The target is a HEAT repeat domain-containing protein from Bacillota, possibly a single domain of it.

Target sequence: MELIQEYLSLVTDVVFPKEFSEKAYFADFSKEHNRKVTRMRKIAAEIEQKYPELKSEFCKMLSHENAGVRIWVAHHVLEVMNCDKSYRKAALKEIRNQARTDKTANGFGEKVWLKEWYKSHPKDRWI

Starting nanobody (VHH) binder, numbered sequentially along the chain: QVQLVESGGGLVQPGRSLRLSCAASGYIIYHHQMAWYRQAPGKQRELVASIRGIRVKDYADSVKGRFTISRDNGKNTVYLQMNSLKPEDTAVYYCNVVGGPYWGQGTQVTVSS

Co-folded model of the target and the binder:
């Protein structure tokens, strides 16, 4: 499976768990979730380090139709990869938009992430 | 790798109290805003309480005055004191770094007659 297709399959499973039910909080659920999230981050790092020709295709997922996919991609673009300014700007815009509009715990998490991100990346406030 | 282990849940009658603990390993939580979340079956995970530093605490309206979040940075641990428990508090409780992508197994709290 190509790295981009594997990442998309994993993030889709994280966003839309196939066997979501009243058992969502079983130990197996959290362990499977954490394994998928670990692999997703590892894929992004591997693309950055070993397959830079794949970076533009990875970053095009910032335009995915699903907001859950976009937010995961945005975080990996900023945290794990050294993408050009246009992709960094698009990733930050996605995170800012979800921090402003998502009133759930997820949106609160994006607000806190932005506050911490700007402390260590103050110039990113202006892009 | 970060591990978060929640404990202290159980079955209790309405009006009783429980104290939840969250032990972190592979991670120094002192530098992070920490939170307790809860998720009932078929519902979205919701924020219950958060703590930044030692003293900056925020609570969901449904738990204000009944729940208290605290931390012991020397033990790398976060707590949730839950008083005056109601059936509506029934859920699996999780702790996490706010915005963190990894989850522990949680601890079940059941409030029932």

All structures and binding outcomes described here are computed predictions, and none comes from an experiment.

The first variant changes binder Val98 to Tyr in CDR3, where the valine rests against target Phe108 and Val112. With this substitution, predicted affinity falls far below that of the baseline, the best design so far and here the starting one. No reliable binding pose emerges, perhaps because a rigid aromatic ring fits poorly in the valine's space.

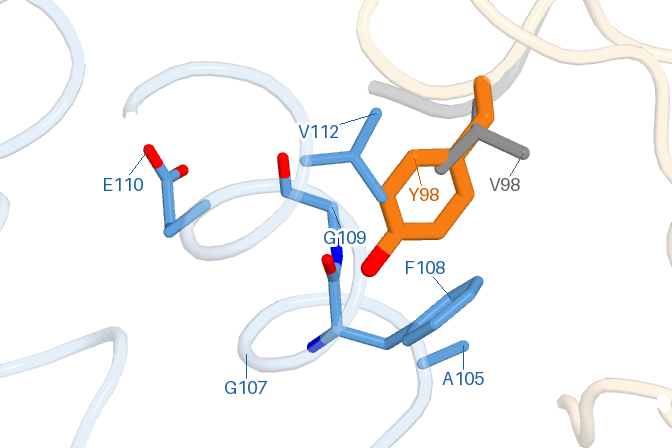
Val98 to Tyr, laid onto the baseline pose near target Phe108 and Val112, with the old side chain gray, the new one orange and target residues blue. Here and below, any dashes link polar atoms that lie close in one sampled model; the text follows the consensus of the predictions, so the two can differ.

Binder Gly99 in CDR3 grazes target Gly109. Computationally, the variant carrying Gly99 to Ser binds far less well than the baseline. Its placement on the target is uncertain; this pose may leave little room for a side chain here.

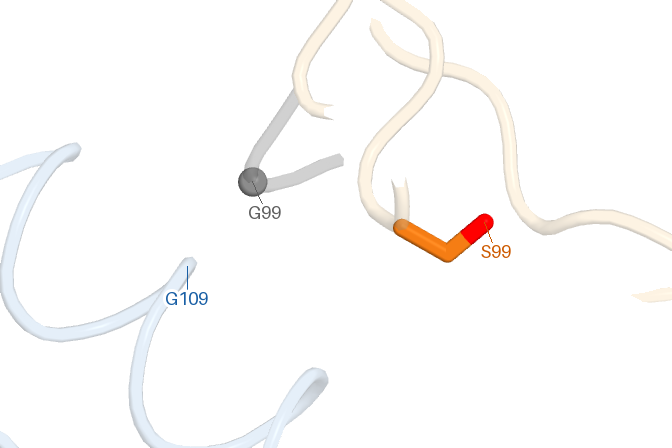
Gly99 to Ser, laid onto the baseline pose beside target Gly109.

Neighboring Gly100 has no stable contact with the target. Swapped into the baseline, Gly100 to Pro severely impairs predicted binding. No dependable pose is found, and lost contacts offer no explanation, though proline may restrict a loop shape this arrangement needs.

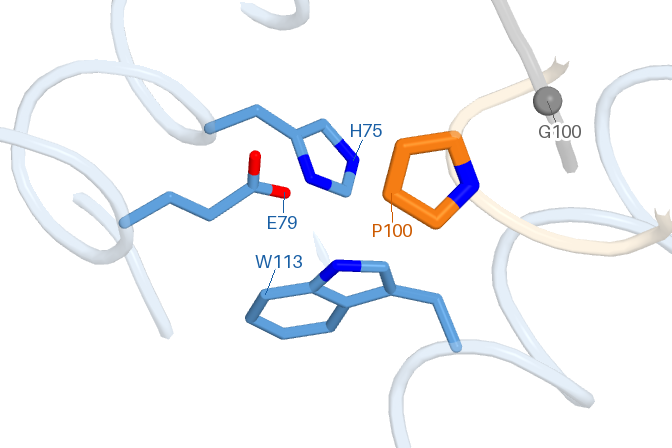
Gly100 to Pro, laid onto the baseline pose near target His75, Glu79 and Trp113.

Binder Pro101, also in CDR3, lies against target Val37 and Trp72 and makes a backbone hydrogen bond to target His33. Where Pro101 is changed to Ile, predicted affinity drops sharply. The complex cannot be modelled with confidence, possibly because the branched side chain sits badly in the proline's niche.

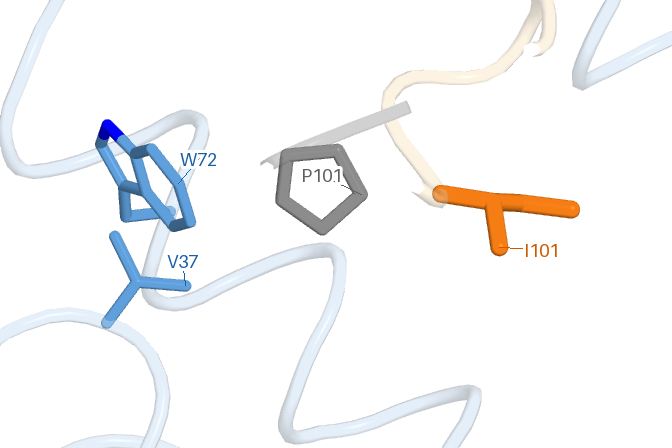
Pro101 to Ile, laid onto the baseline pose by target Val37 and Trp72.

One variant combines Ser50 to Arg in CDR2 with Val98 to Ile, Gly99 to Phe and Tyr102 to Leu in CDR3. Ser50 brushes target Phe108, Val98 and Gly99 sit as described, and Tyr102 covers target Asn34, Val37 and Thr38. In the calculation, this variant compares very unfavorably with the baseline. It has no trustworthy pose, and no single substitution can be blamed.

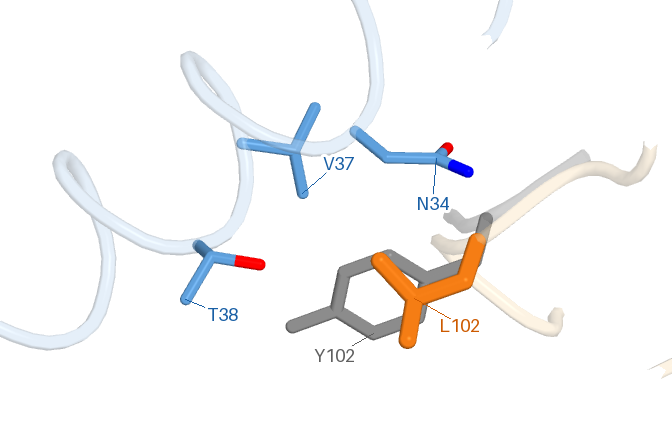
Tyr102 to Leu, with target Asn34, Val37 and Thr38.

Another joins Gln33 to Thr in CDR1 and Ile54 to Asp in CDR2 with Val98 to Arg and Pro101 to Gly. Binder Gln33, like Val98, touches target Val112, whereas Ile54 has no steady partner. Placed in the baseline, the set impairs predicted binding. The pose shifts: Arg98 meets target Gly109, Gly101 keeps only its backbone bond to target His33, and Asp54 finds no partner. Reduced hydrophobic packing may contribute, as may binder Arg52 now lying near the like charge of target Lys119.

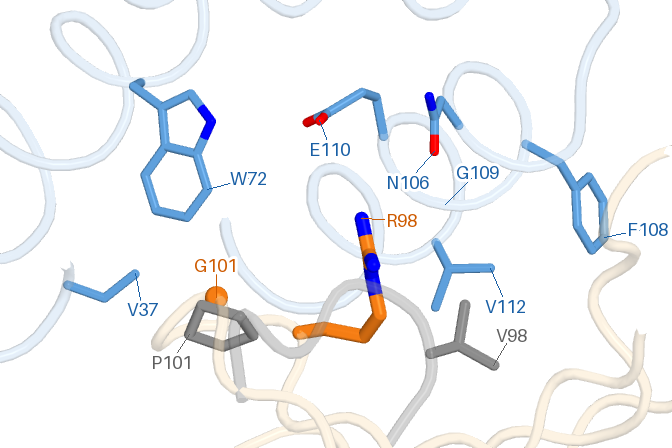
Pro101 to Gly and Val98 to Arg, with target Val37, Trp72, Phe108, Gly109 and Val112.

Gln33 to Thr and Pro101 to Gly are next combined with Arg52 to Leu and Gly99 to Ser. Binder Arg52, in CDR2, starts close to the positive charge of target Lys115. Where these substitutions are made, predicted affinity climbs, and the variant becomes the baseline.

The pose shifts here too. Thr33 hydrogen-bonds to target Glu116, Leu52 lies against that same residue, and binder Asp58 forms a salt bridge with target Lys115. Val98 trades target Phe108 for Trp113, while Gly101 retains its backbone bond. Relief of charge repulsion plausibly helps, though no substitution is isolated. Ser99, damaging on its own, is accommodated in this setting and lightly touches target Arg41, Glu79, Trp113 and Glu116.

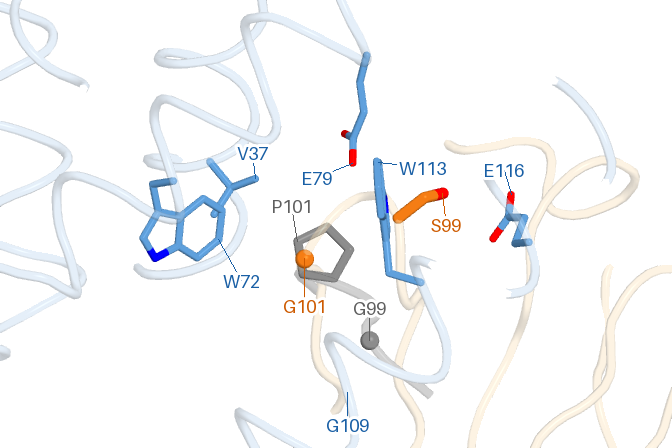
Pro101 to Gly and Gly99 to Ser, with target Val37, Trp72, Glu79, Trp113 and Glu116.

Binder Val56 in CDR2 only skims target Lys115 and Lys119. Computationally, the variant carrying Val56 to Thr binds more favorably than the baseline and replaces it. Threonine is similar in shape to valine but adds a hydroxyl. Its hydrogen bond to target Lys119 probably accounts for the gain.

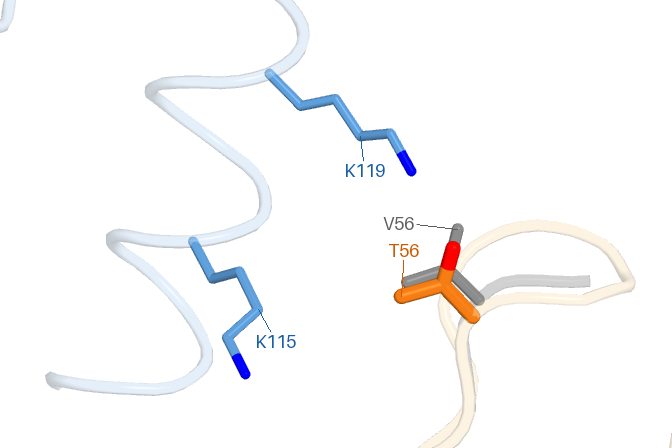
Val56 to Thr, with target Lys115 and Lys119.

Binder Ile54 still lacks a consistent contact. Swapped into the baseline, Ile54 to Asp boosts predicted binding and is carried forward. Asp54 lies against target Lys119 and forms a salt bridge with it, and a backbone hydrogen bond to target Glu116 passes from binder Thr33 to Gly53. The same aspartate had no partner in an earlier variant, so its value seems to depend on a pose that brings the lysine within reach.

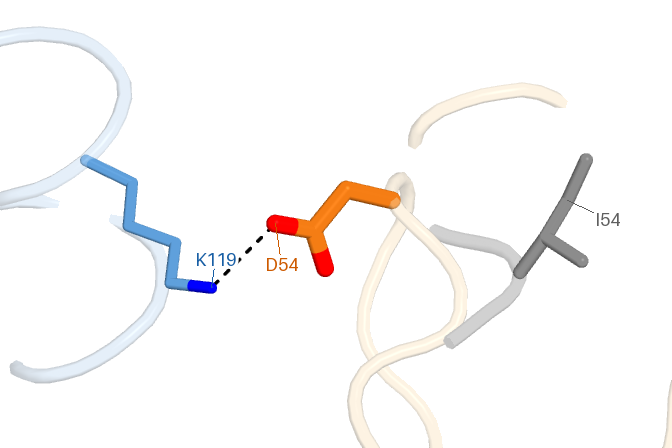
Ile54 to Asp beside target Lys119, with the old binder laid onto the new pose.

Binder Ser50 now sits against target Val112. Where Ser50 is changed to Met, predicted affinity falls steeply. Methionine reaches target Phe108 as well as Val112, but binder Leu52, Asp54 and Thr56 each lose a contact with target Lys119. The added hydrophobic contact appears to come at the expense of CDR2's hold on that lysine.

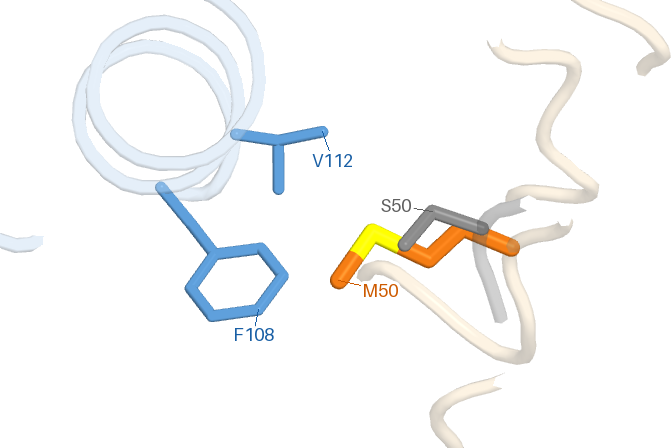
Ser50 to Met, with target Phe108 and Val112.

At the same position, the variant carrying Ser50 to His is computed to bind comparably to the baseline, which is retained. Histidine keeps the contact with target Val112 and hydrogen-bonds to target Lys115, leaving the Lys119 contacts intact. Size alone is therefore unlikely to explain the methionine result.

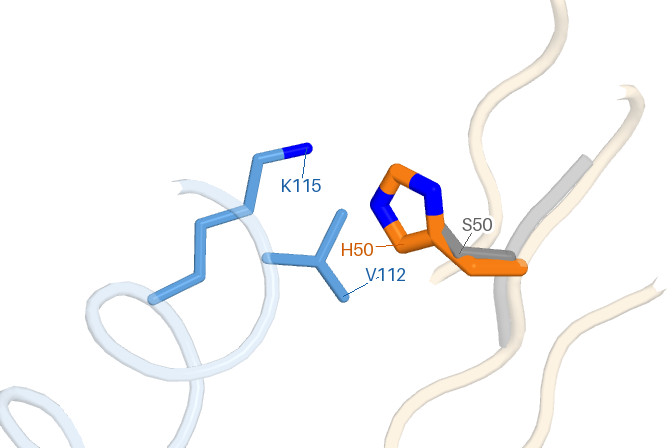
Ser50 to His, with target Val112 and Lys115.

A further variant combines Asp54 to Glu, Val98 to Ser, Ser99 to Gln and Tyr102 to Phe. In the baseline, Asp54 pairs with target Lys119, Val98 contacts target Val112 and Trp113, Ser99 makes only glancing contacts, and Tyr102 hydrogen-bonds to target Thr38. Introduced together, the substitutions greatly impair predicted binding. Gln99 reaches target Glu79, but the Lys119 salt bridge disappears, Ser98 hardly engages, and Phe102 has no hydroxyl to offer Thr38. Binder Gly53 and Thr56 also lose their hydrogen bonds. Any of these losses could contribute.

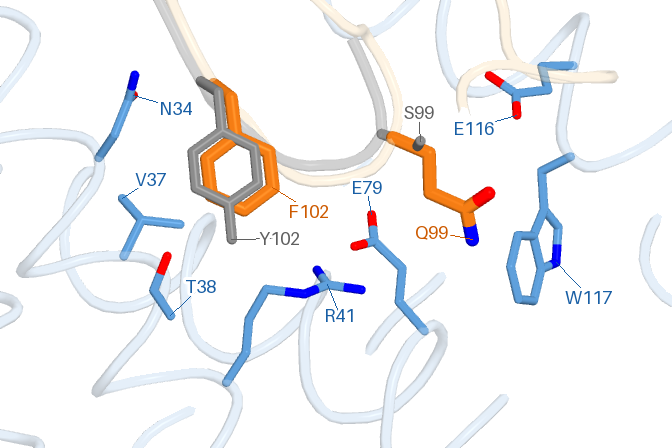
Tyr102 to Phe and Ser99 to Gln, with target Asn34, Val37, Thr38, Arg41 and Glu79.

Binder Gly101 holds target His33 through its backbone. Where Gly101 is changed to Tyr, predicted affinity declines. Tyrosine preserves that bond, lies against target Trp72 and His75, and hydrogen-bonds to His75 and Glu110. These added contacts do not explain the decline; glycine may simply suit the loop's conformation better.

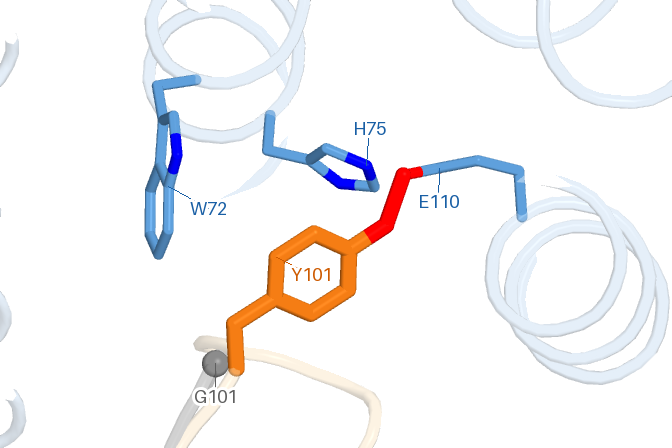
Gly101 to Tyr, with target Trp72, His75 and Glu110.

Binder Thr56 hydrogen-bonds to target Lys119. Computationally, the variant carrying Thr56 to Ser binds about as well as the baseline, which stays in place. Serine makes the same bond, suggesting that the hydroxyl matters and threonine's methyl group adds little.

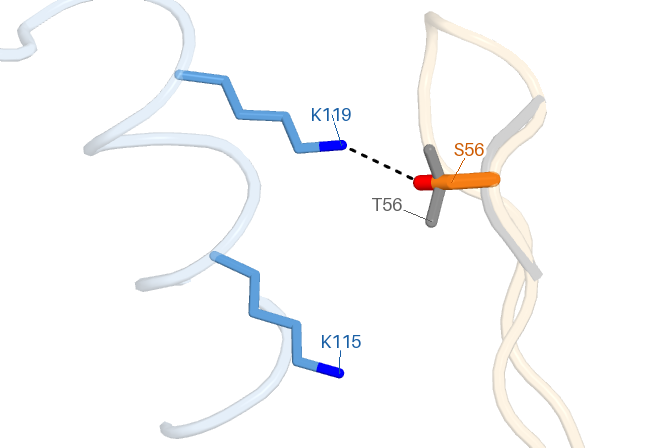
Thr56 to Ser, with target Lys115 and Lys119.

Binder Asp58 in CDR2 pairs with target Lys115. Swapped into the baseline, Asp58 to Glu does not appreciably alter predicted binding and is not kept. Glutamate preserves the salt bridge and also lies along the lysine, so charge seems more important here than length.

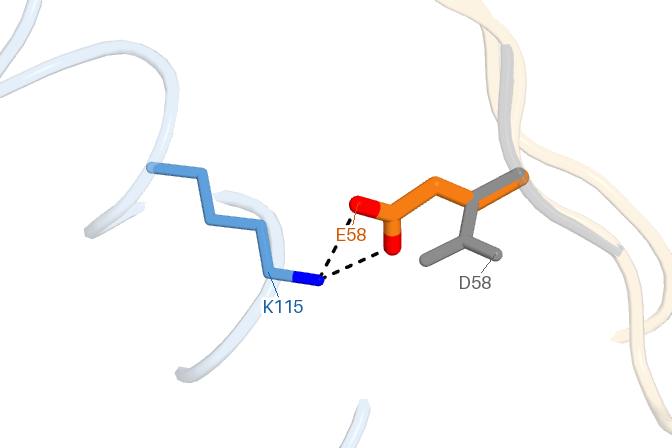
Asp58 to Glu, with target Lys115.

His31 to Ser and His32 to Lys in CDR1 are combined with Val98 to Arg and Gly100 to Pro. Binder His31 grazes target Glu116, His32 has no lasting contact, Val98 sits on target Val112 and Trp113, and Gly100 skims target Val37, Arg41 and Trp72. Where these substitutions are made, predicted affinity is preserved, and the baseline stands. Arg98 hydrogen-bonds to the backbone of target Gly109 and pairs with Glu110, perhaps offsetting the lost valine packing. Pro100 meets target Arg41, and Ser99 bonds to target Glu79. Proline, disruptive in the starting design, is tolerated in this context.

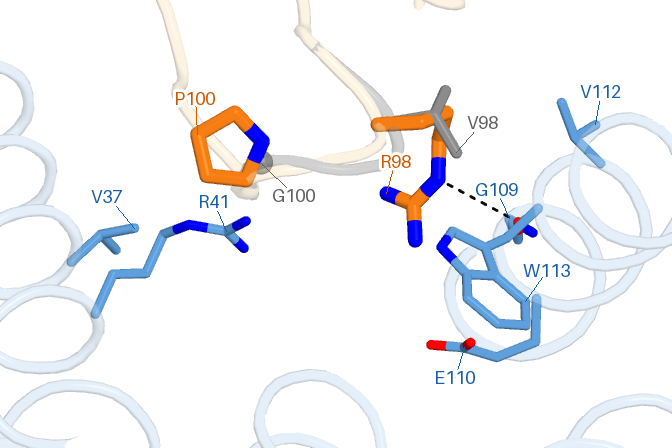
Val98 to Arg and Gly100 to Pro, with target Arg41, Gly109, Glu110, Val112 and Trp113.

Another variant carries Thr33 to Asn, Ser50 to Met, Asp58 to Trp and Tyr102 to Trp. The original residues engage target Glu116, Val112, Lys115 and Thr38, respectively. Computationally, it binds far less favorably than the baseline. Trp102 keeps the Thr38 hydrogen bond, but Asn33 loses the one to Glu116, and Trp58 gives up the salt bridge and joins Met50 on target Phe108. Binder Leu52 leaves both lysines, and Asp54 comes near the like charge of Glu116. Met50 is harmful alone, and the other polar losses may add to its effect.

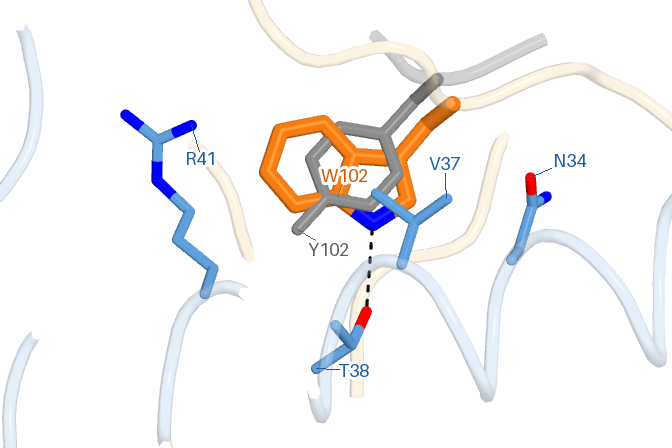
Tyr102 to Trp, with target Asn34, Val37, Thr38 and Arg41.

Binder Tyr102 lies across target Asn34 and Val37 while hydrogen-bonding to Thr38. Swapped into the baseline, Tyr102 to Glu impairs predicted binding. Glutamate still touches Asn34 and Val37 but loses the hydrogen bond and the ring's broad surface. New binder contacts with target Phe16 and Arg35 apparently do not compensate.

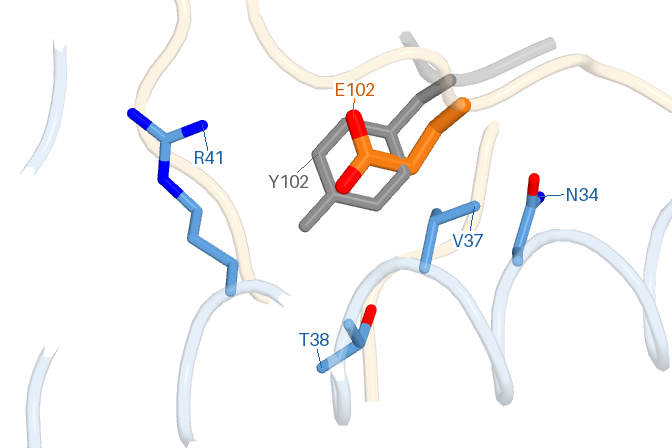
Tyr102 to Glu, with target Asn34, Val37, Thr38 and Arg41.

Where the same Tyr102 is changed to Met, predicted affinity drops markedly. Methionine keeps only the contact with target Asn34, and binder Asp54 packs less closely with target Lys119. Hydrophobicity alone seems a poor substitute for a ring bearing a hydrogen-bonding group.

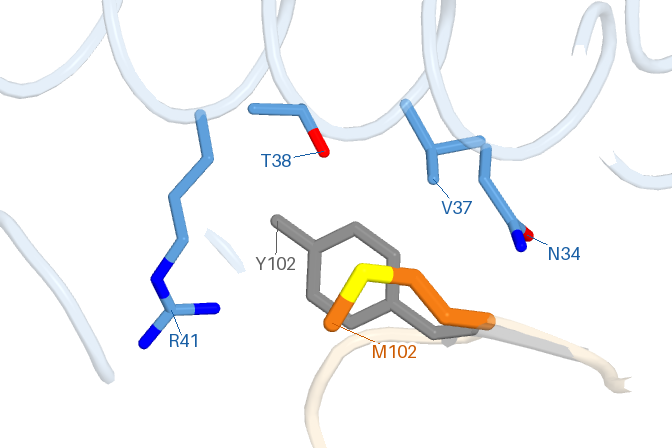
Tyr102 to Met, with target Asn34, Val37, Thr38 and Arg41.

The best design overall carries Gln33 to Thr, Arg52 to Leu, Ile54 to Asp, Val56 to Thr, Gly99 to Ser and Pro101 to Gly. It is predicted to bind far better than the starting design, with a confidently modelled interface.

Final sequence: QVQLVESGGGLVQPGRSLRLSCAASGYIIYHHTMAWYRQAPGKQRELVASILGDRTKDYADSVKGRFTISRDNGKNTVYLQMNSLKPEDTAVYYCNVVSGGYWGQGTQVTVSS

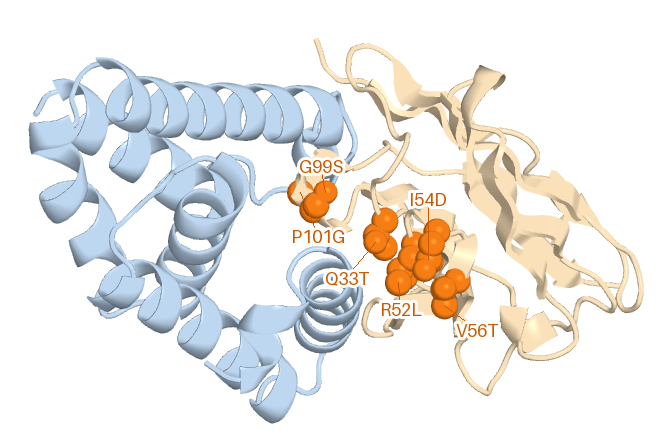
The whole final complex, with the target pale blue, the binder pale orange and side chains that differ from the start as orange spheres.

The predictions favor a binder that complements target Lys115, Glu116 and Lys119. On the binder, this means aspartate at 54, a small hydroxyl-bearing residue at 56 and either acid at 58. Uncharged Leu52 lies across all three target residues, while Thr33 and the Gly53 backbone hydrogen-bond to Glu116. Nearby, target Val112 and Trp113 suit binder Val98, with serine or histidine at 50, and framework Tyr37, Arg45 and Leu47 cover target Ala105 and Phe108.

On the target helix spanning His33 to Thr38, the predictions favor backbone hydrogen bonds from binder Gly101 and Trp103, together with the ring and hydroxyl of Tyr102. They disfavor methionine at binder position 50, tyrosine at 101, glutamate or methionine at 102 and, less certainly, positive charge facing the lysines. Substitutions at 98 to 101 are risky, being poorly tolerated singly in the starting design, although some are accommodated in other settings. Extra contacts are not in themselves favored, especially when they cost the bonds to target Lys119.